The starting design is an antibody Fv set against a Fis family transcriptional regulator from Colwelliaceae, possibly just one domain of it. Its heavy chain CDR-H2 faces an acidic patch, CDR-H3 lies along the target's strands, and the light chain meets a neighboring loop and helix. All structures and outcomes here are computed, so experiments could tell a different story.

Target sequence: MNKQDKKFEKELIKALTHCCEQFKPEVDGFEWLTHTLNFSNIQQSIRIICVFESNIQLSNAIDKDDLTRMSNALVDCLKQLGITIKKPTQHIIFDSEENCDASHQGNWQQRLSEQYS

Starting design: VH: EVKLVESGEGLVKPGGSLKLSCAASGFTFSLYPMSWVRQTPEKRLDWVAYIRTSGLFKYYADTVKGRFTISRDNARNTLYLQMSSLKSEDTAMYYCTRLEYYDIYLVMDVWGTGTTVTVSS VL: DIVMTQSQKFMSTSVGDRVSVTCKASQNIYENLAWYQQKSGQSPKVVIYSASTRYSGVPDRFTGSGSGTDFTLTISNVQSEDLAEYFCHQDYNILLTFGGGTKLEIK

Residues are numbered sequentially along each chain, not by an antibody scheme. Each design is built on, and compared with, the best so far, called the working design.

Q: What does heavy G55L do in CDR-H2?

A: It is predicted to be very damaging. The glycine only grazes target E53, and with leucine the antibody cannot be placed reliably. The loop may need glycine's small size or backbone freedom.

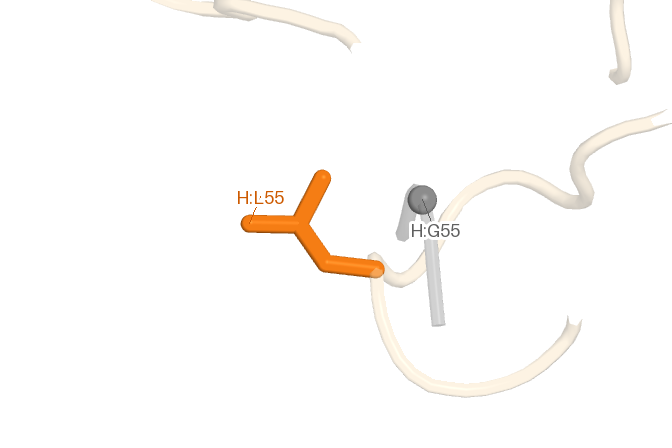
Heavy G55L, with no target residue near enough to draw; close-ups show old side chains in gray, new ones in orange and target residues in blue. Here and below, any dashes link polar atoms that lie close in one sampled model; the text goes by what most predictions agree on, which may be fewer bonds.

Q: And heavy R52A, in the same loop?

A: The modelled interface deteriorates sharply. Arginine forms salt bridges with target E31, E97 and D101, while alanine yields no dependable placement. This acidic cluster probably needs a long, positive partner.

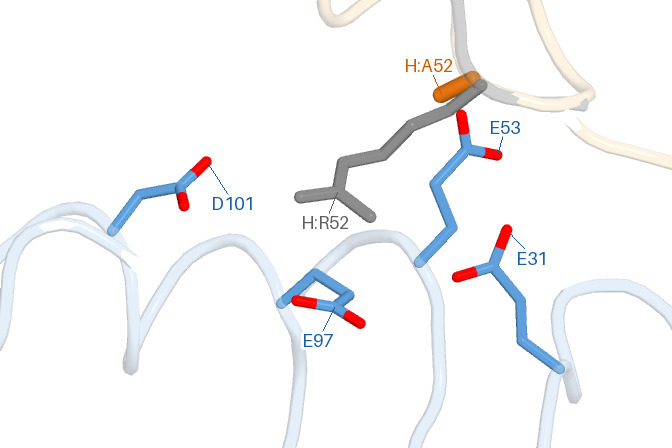
Heavy R52A laid onto the earlier pose, with target E31, E53, E97 and D101.

Q: What about heavy R52G + D103Y?

A: The pair is computed to be unfavorable. Glycine gives up the arginine's salt bridges. In CDR-H3, aspartate hydrogen-bonds to target T34, whereas tyrosine lies against target I13, L16, L33 and T34 and hydrogen-bonds to H35. That broader contact apparently cannot offset the losses.

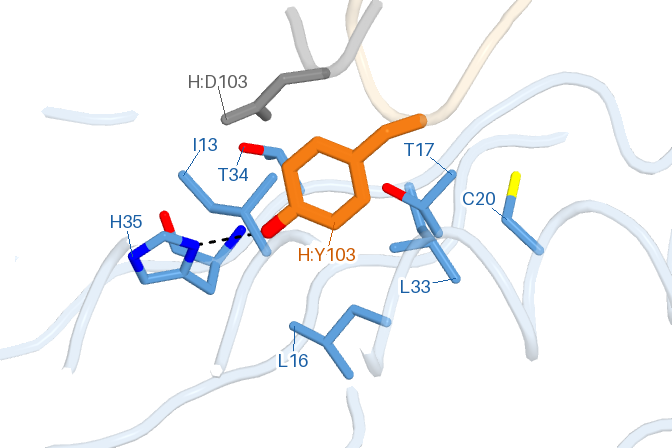
Heavy D103Y with target I13, L16, L33, T34 and H35.

Q: How does heavy F57L + light Y30T fare?

A: This design is far less likely to bind, by the model. The CDR-H2 phenylalanine rests on target E53, S54 and E98, and the CDR-L1 tyrosine on target Q109. Without these broad rings no trustworthy arrangement emerges, though either replacement could be responsible.

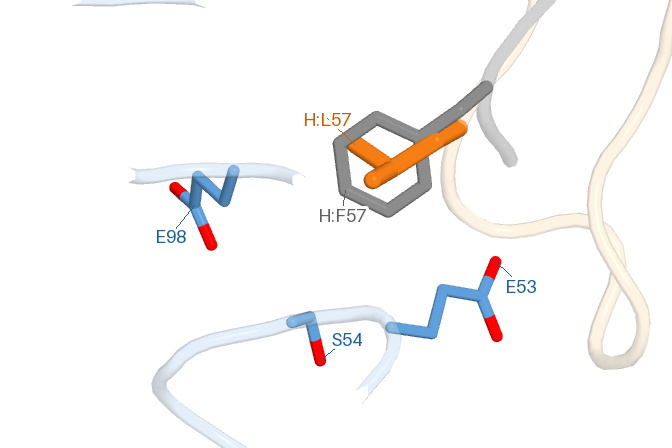
Heavy F57L with target E53, S54 and E98.

Q: What follows from heavy F57A + D103V?

A: The combination is predicted to be very harmful. Alanine removes the ring beside target E53, and valine's side chain cannot hydrogen-bond to target T34. The model settles on no clear complex, and the effects cannot be separated.

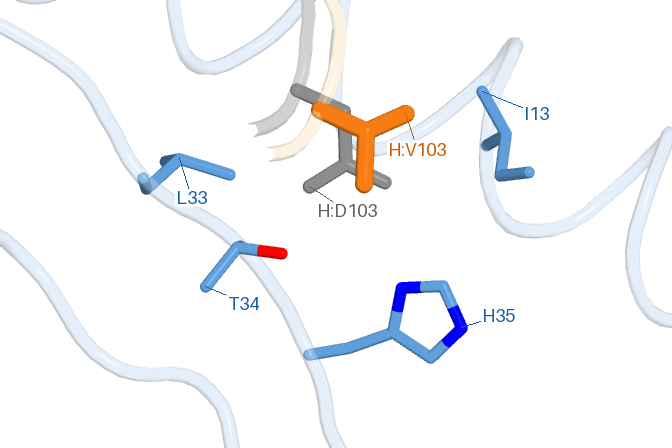
Heavy D103V with target I13, L33, T34 and H35.

Q: What does heavy E100K do in CDR-H3?

A: The modelled interface improves greatly, and this becomes the working design. Glutamate has a salt bridge to target K24, while lysine merely brushes target E21. Positive charge may suit this largely acidic face better, but the contacts alone do not explain the gain.

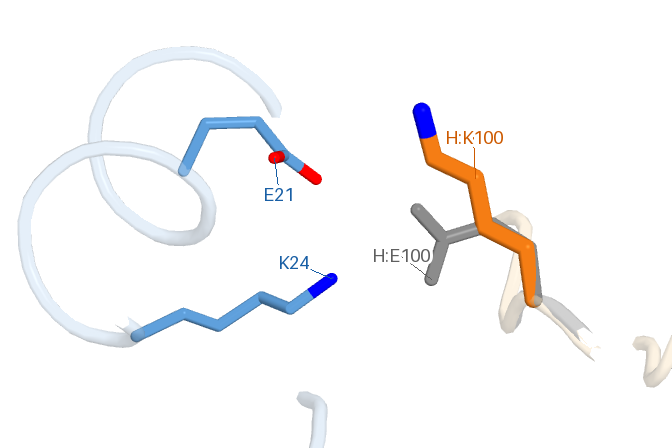
Heavy E100K with target E21 and K24.

Q: What about heavy L31F + Y32E in CDR-H1?

A: They are predicted to be tolerated, with no clear gain, and are not kept. Phenylalanine covers target K24 and P25 as leucine does. Where tyrosine skims target K24, glutamate makes a salt bridge, but it also approaches the like-charged target E21. Attraction and repulsion may cancel.

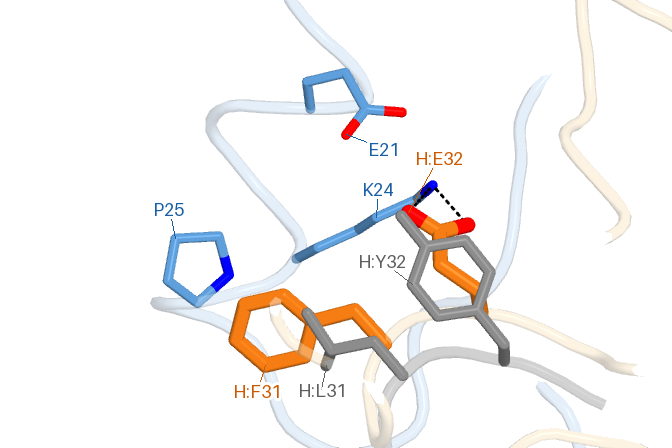
Heavy L31F + Y32E with target E21, K24 and P25.

Q: How does heavy T53K + light I94N fare?

A: The pair is predicted to be advantageous, and both enter the working design. In CDR-H2, threonine's hydrogen bond to target E31 becomes a lysine salt bridge, with a further bond to the target F30 backbone. In CDR-L3, asparagine hydrogen-bonds to target D101, where isoleucine has no lasting contact. Either could help, despite a lost bond between light Y92 and target N107.

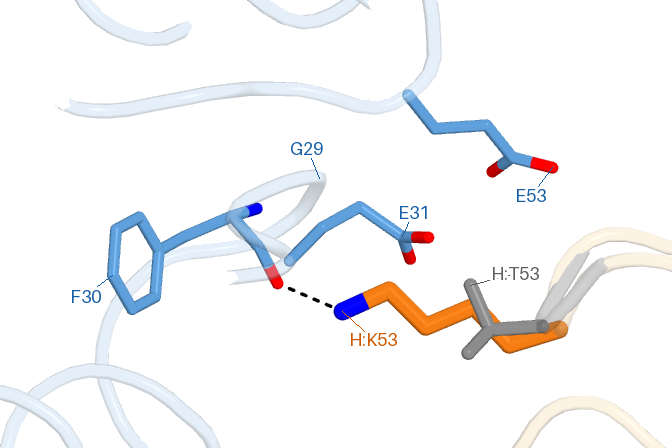
Heavy T53K with target G29, F30, E31 and E53.

Q: And light Y55F, in CDR-L2?

A: It is predicted to be harmless but no better, so tyrosine stays. Neither ring makes steady contact with the target, which probably leaves the hydroxyl little to contribute.

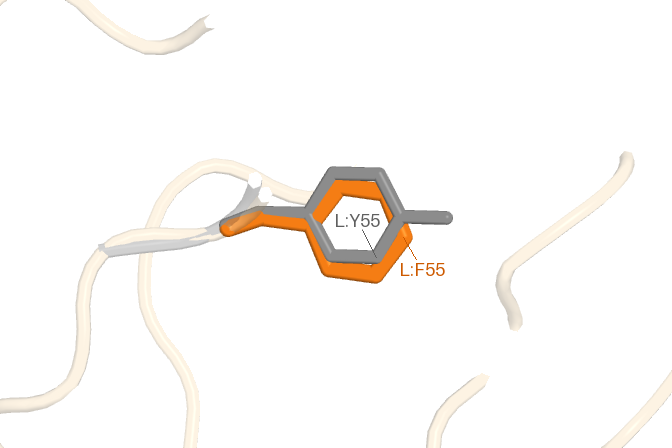
Light Y55F, with no target residue near enough to draw.

Q: What happens with heavy K100E + D103S?

A: The modelled interface deteriorates. In the working design, heavy K100 now forms a salt bridge with target E21, and glutamate trades this for target K24. Serine keeps the hydrogen bond to target T34 but fits less snugly. The result agrees with the earlier preference for lysine, although serine may contribute.

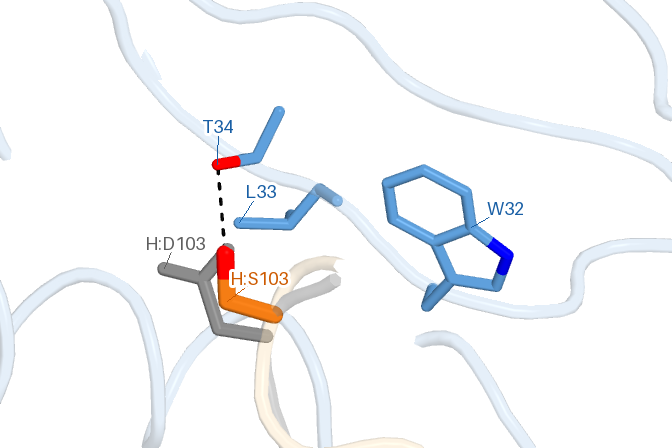
Heavy D103S with target W32, L33 and T34.

Q: What about heavy K53R + light Y30L?

A: Together they are computed to be unfavorable. Arginine retains lysine's bond to the target F30 backbone but loses the salt bridge to target E31. Leucine, like tyrosine, touches target Q109. Heavy K100 also loses its bridge to target E21, suggesting that preserving charge does not guarantee preserving geometry.

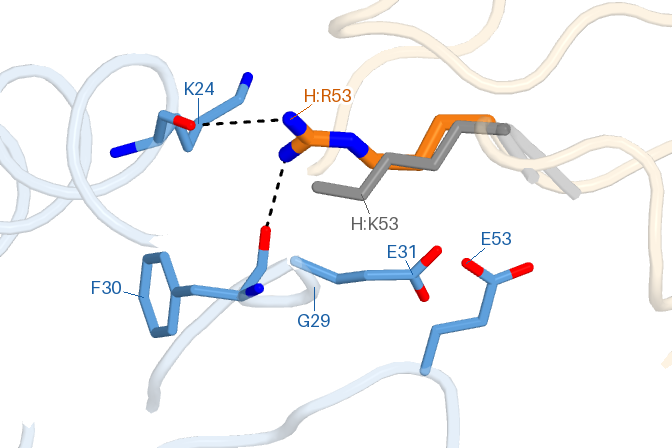
Heavy K53R with target G29, F30, E31 and E53.

Q: How does heavy R52G + F57R fare?

A: This design is less likely to bind, by the model. Glycine loses the salt bridges to target E31 and E97. The new arginine bridges to target E97 and D101, replacing a ring that lies against target E53, S54 and E98. The relocated charge seems an incomplete substitute for the original pair.

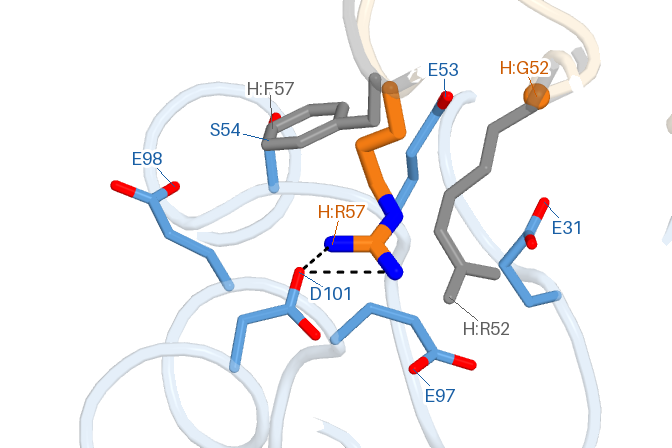
Heavy R52G + F57R with target E31, E53, E97 and D101.

Q: What does heavy Y101R + D103G do in CDR-H3?

A: The predicted effect is severely damaging. Arginine keeps tyrosine's contact with target W32 and turns its hydrogen bond to target E97 into a salt bridge, but the backbone bond to target K24 disappears. Glycine loses the bond to target T34 and may loosen the loop. Added positive charge is apparently not enough.

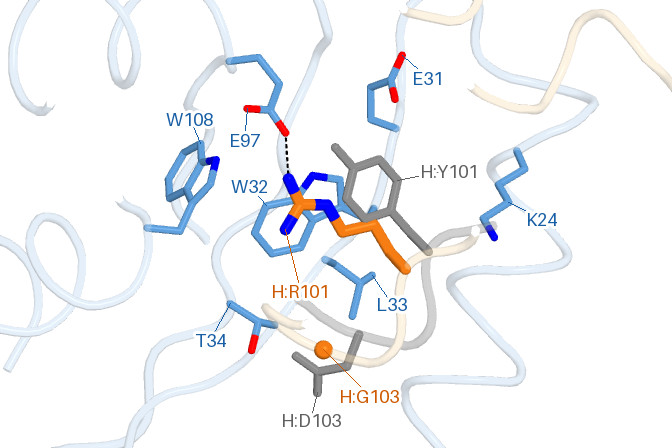
Heavy Y101R + D103G with target K24, W32, T34 and E97.

Q: And heavy R52S + Y59F, both in CDR-H2?

A: They are computed to be strongly unfavorable. Serine hydrogen-bonds to target E53 but cannot replace arginine's salt bridges. Phenylalanine lacks the hydroxyl that bonds to target D101 and loses steady contact. The antibody shifts, plausibly because its hold on the acidic patch is gone.

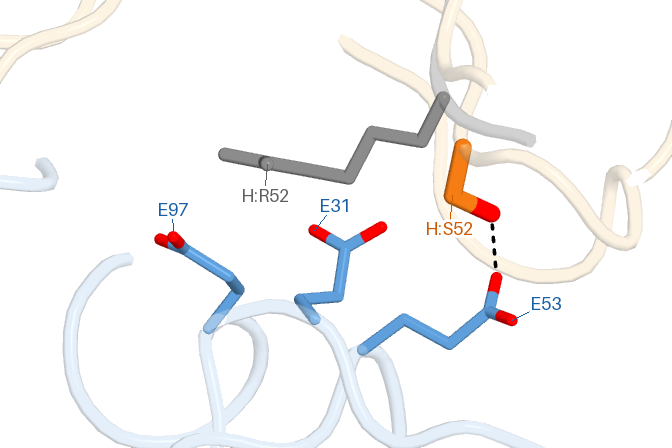
Heavy R52S with target E31, E53 and E97.

Q: What follows from heavy D103G + light Y92K?

A: The modelled interface deteriorates badly. Glycine removes the side chain bonded to target T34, and lysine replaces the CDR-L3 ring lying against target N107 and Q109. The antibody's position becomes uncertain, and either loss might account for it.

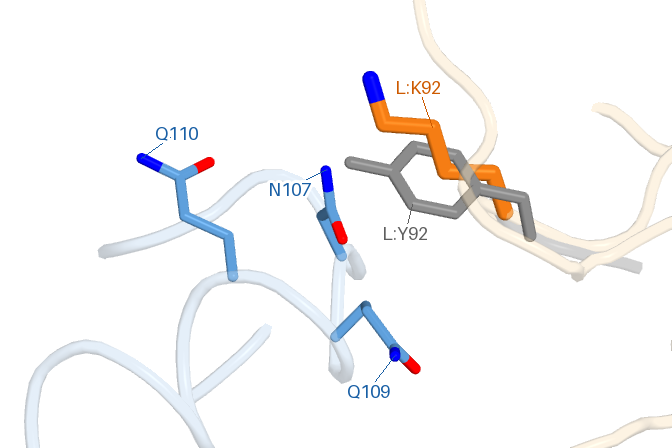
Light Y92K with target N107, Q109 and Q110.

Q: What about heavy K53T + S54R?

A: The pair is predicted to be helpful and becomes the working design. Threonine returns to a hydrogen bond with target E31, giving up lysine's salt bridge. Arginine replaces serine's hydrogen bonds to target E53 with salt bridges to target D28 and E53, so the charge may be better placed here. The antibody also shifts: heavy L31 and Y32 gain hydrogen bonds to target K24 and E21, while heavy Y59 loses its bond to target D101.

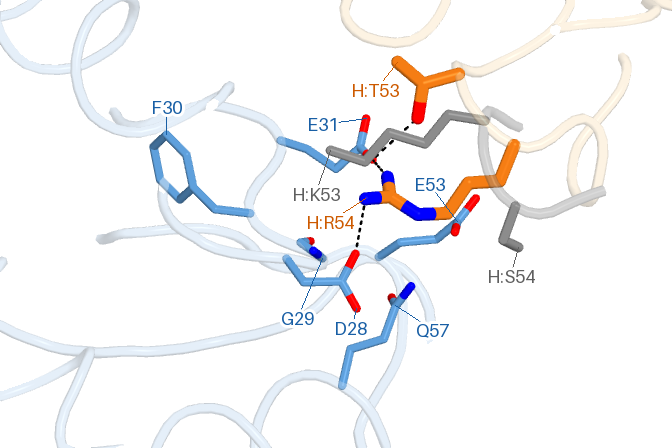
Heavy K53T + S54R with target D28, E31 and E53.

That design is the best overall. It differs from the start by heavy S54R + heavy E100K + light I94N and is predicted to be far more likely to bind, with a confidently modelled interface.

Final design: VH: EVKLVESGEGLVKPGGSLKLSCAASGFTFSLYPMSWVRQTPEKRLDWVAYIRTRGLFKYYADTVKGRFTISRDNARNTLYLQMSSLKSEDTAMYYCTRLKYYDIYLVMDVWGTGTTVTVSS VL: DIVMTQSQKFMSTSVGDRVSVTCKASQNIYENLAWYQQKSGQSPKVVIYSASTRYSGVPDRFTGSGSGTDFTLTISNVQSEDLAEYFCHQDYNNLLTFGGGTKLEIK

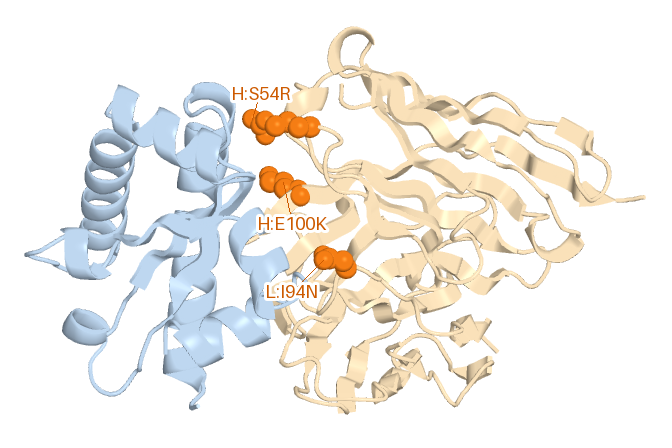
The final complex, with the target pale blue, the binder pale orange and side chains that differ from the start as orange spheres.

The predictions favor long, positive side chains placed beside particular target acids: heavy R52 at target E97, heavy R54 at target D28 and E53, and heavy K100 near target E21. They also favor keeping heavy D103, which hydrogen-bonds to target T34 and H35, and the rings of heavy F57, heavy Y101, light Y30 and light Y92, though these five were changed only in combinations. Heavy I104 supplies hydrophobic contact with target W32 and W108 but was never varied. Light N94 has no steady contact in the final complex, leaving its value uncertain.

The changes to avoid, by the model, are shortening heavy R52, putting bulk at heavy G55, restoring an acid at heavy position 100, and trading the interface rings for smaller or charged side chains.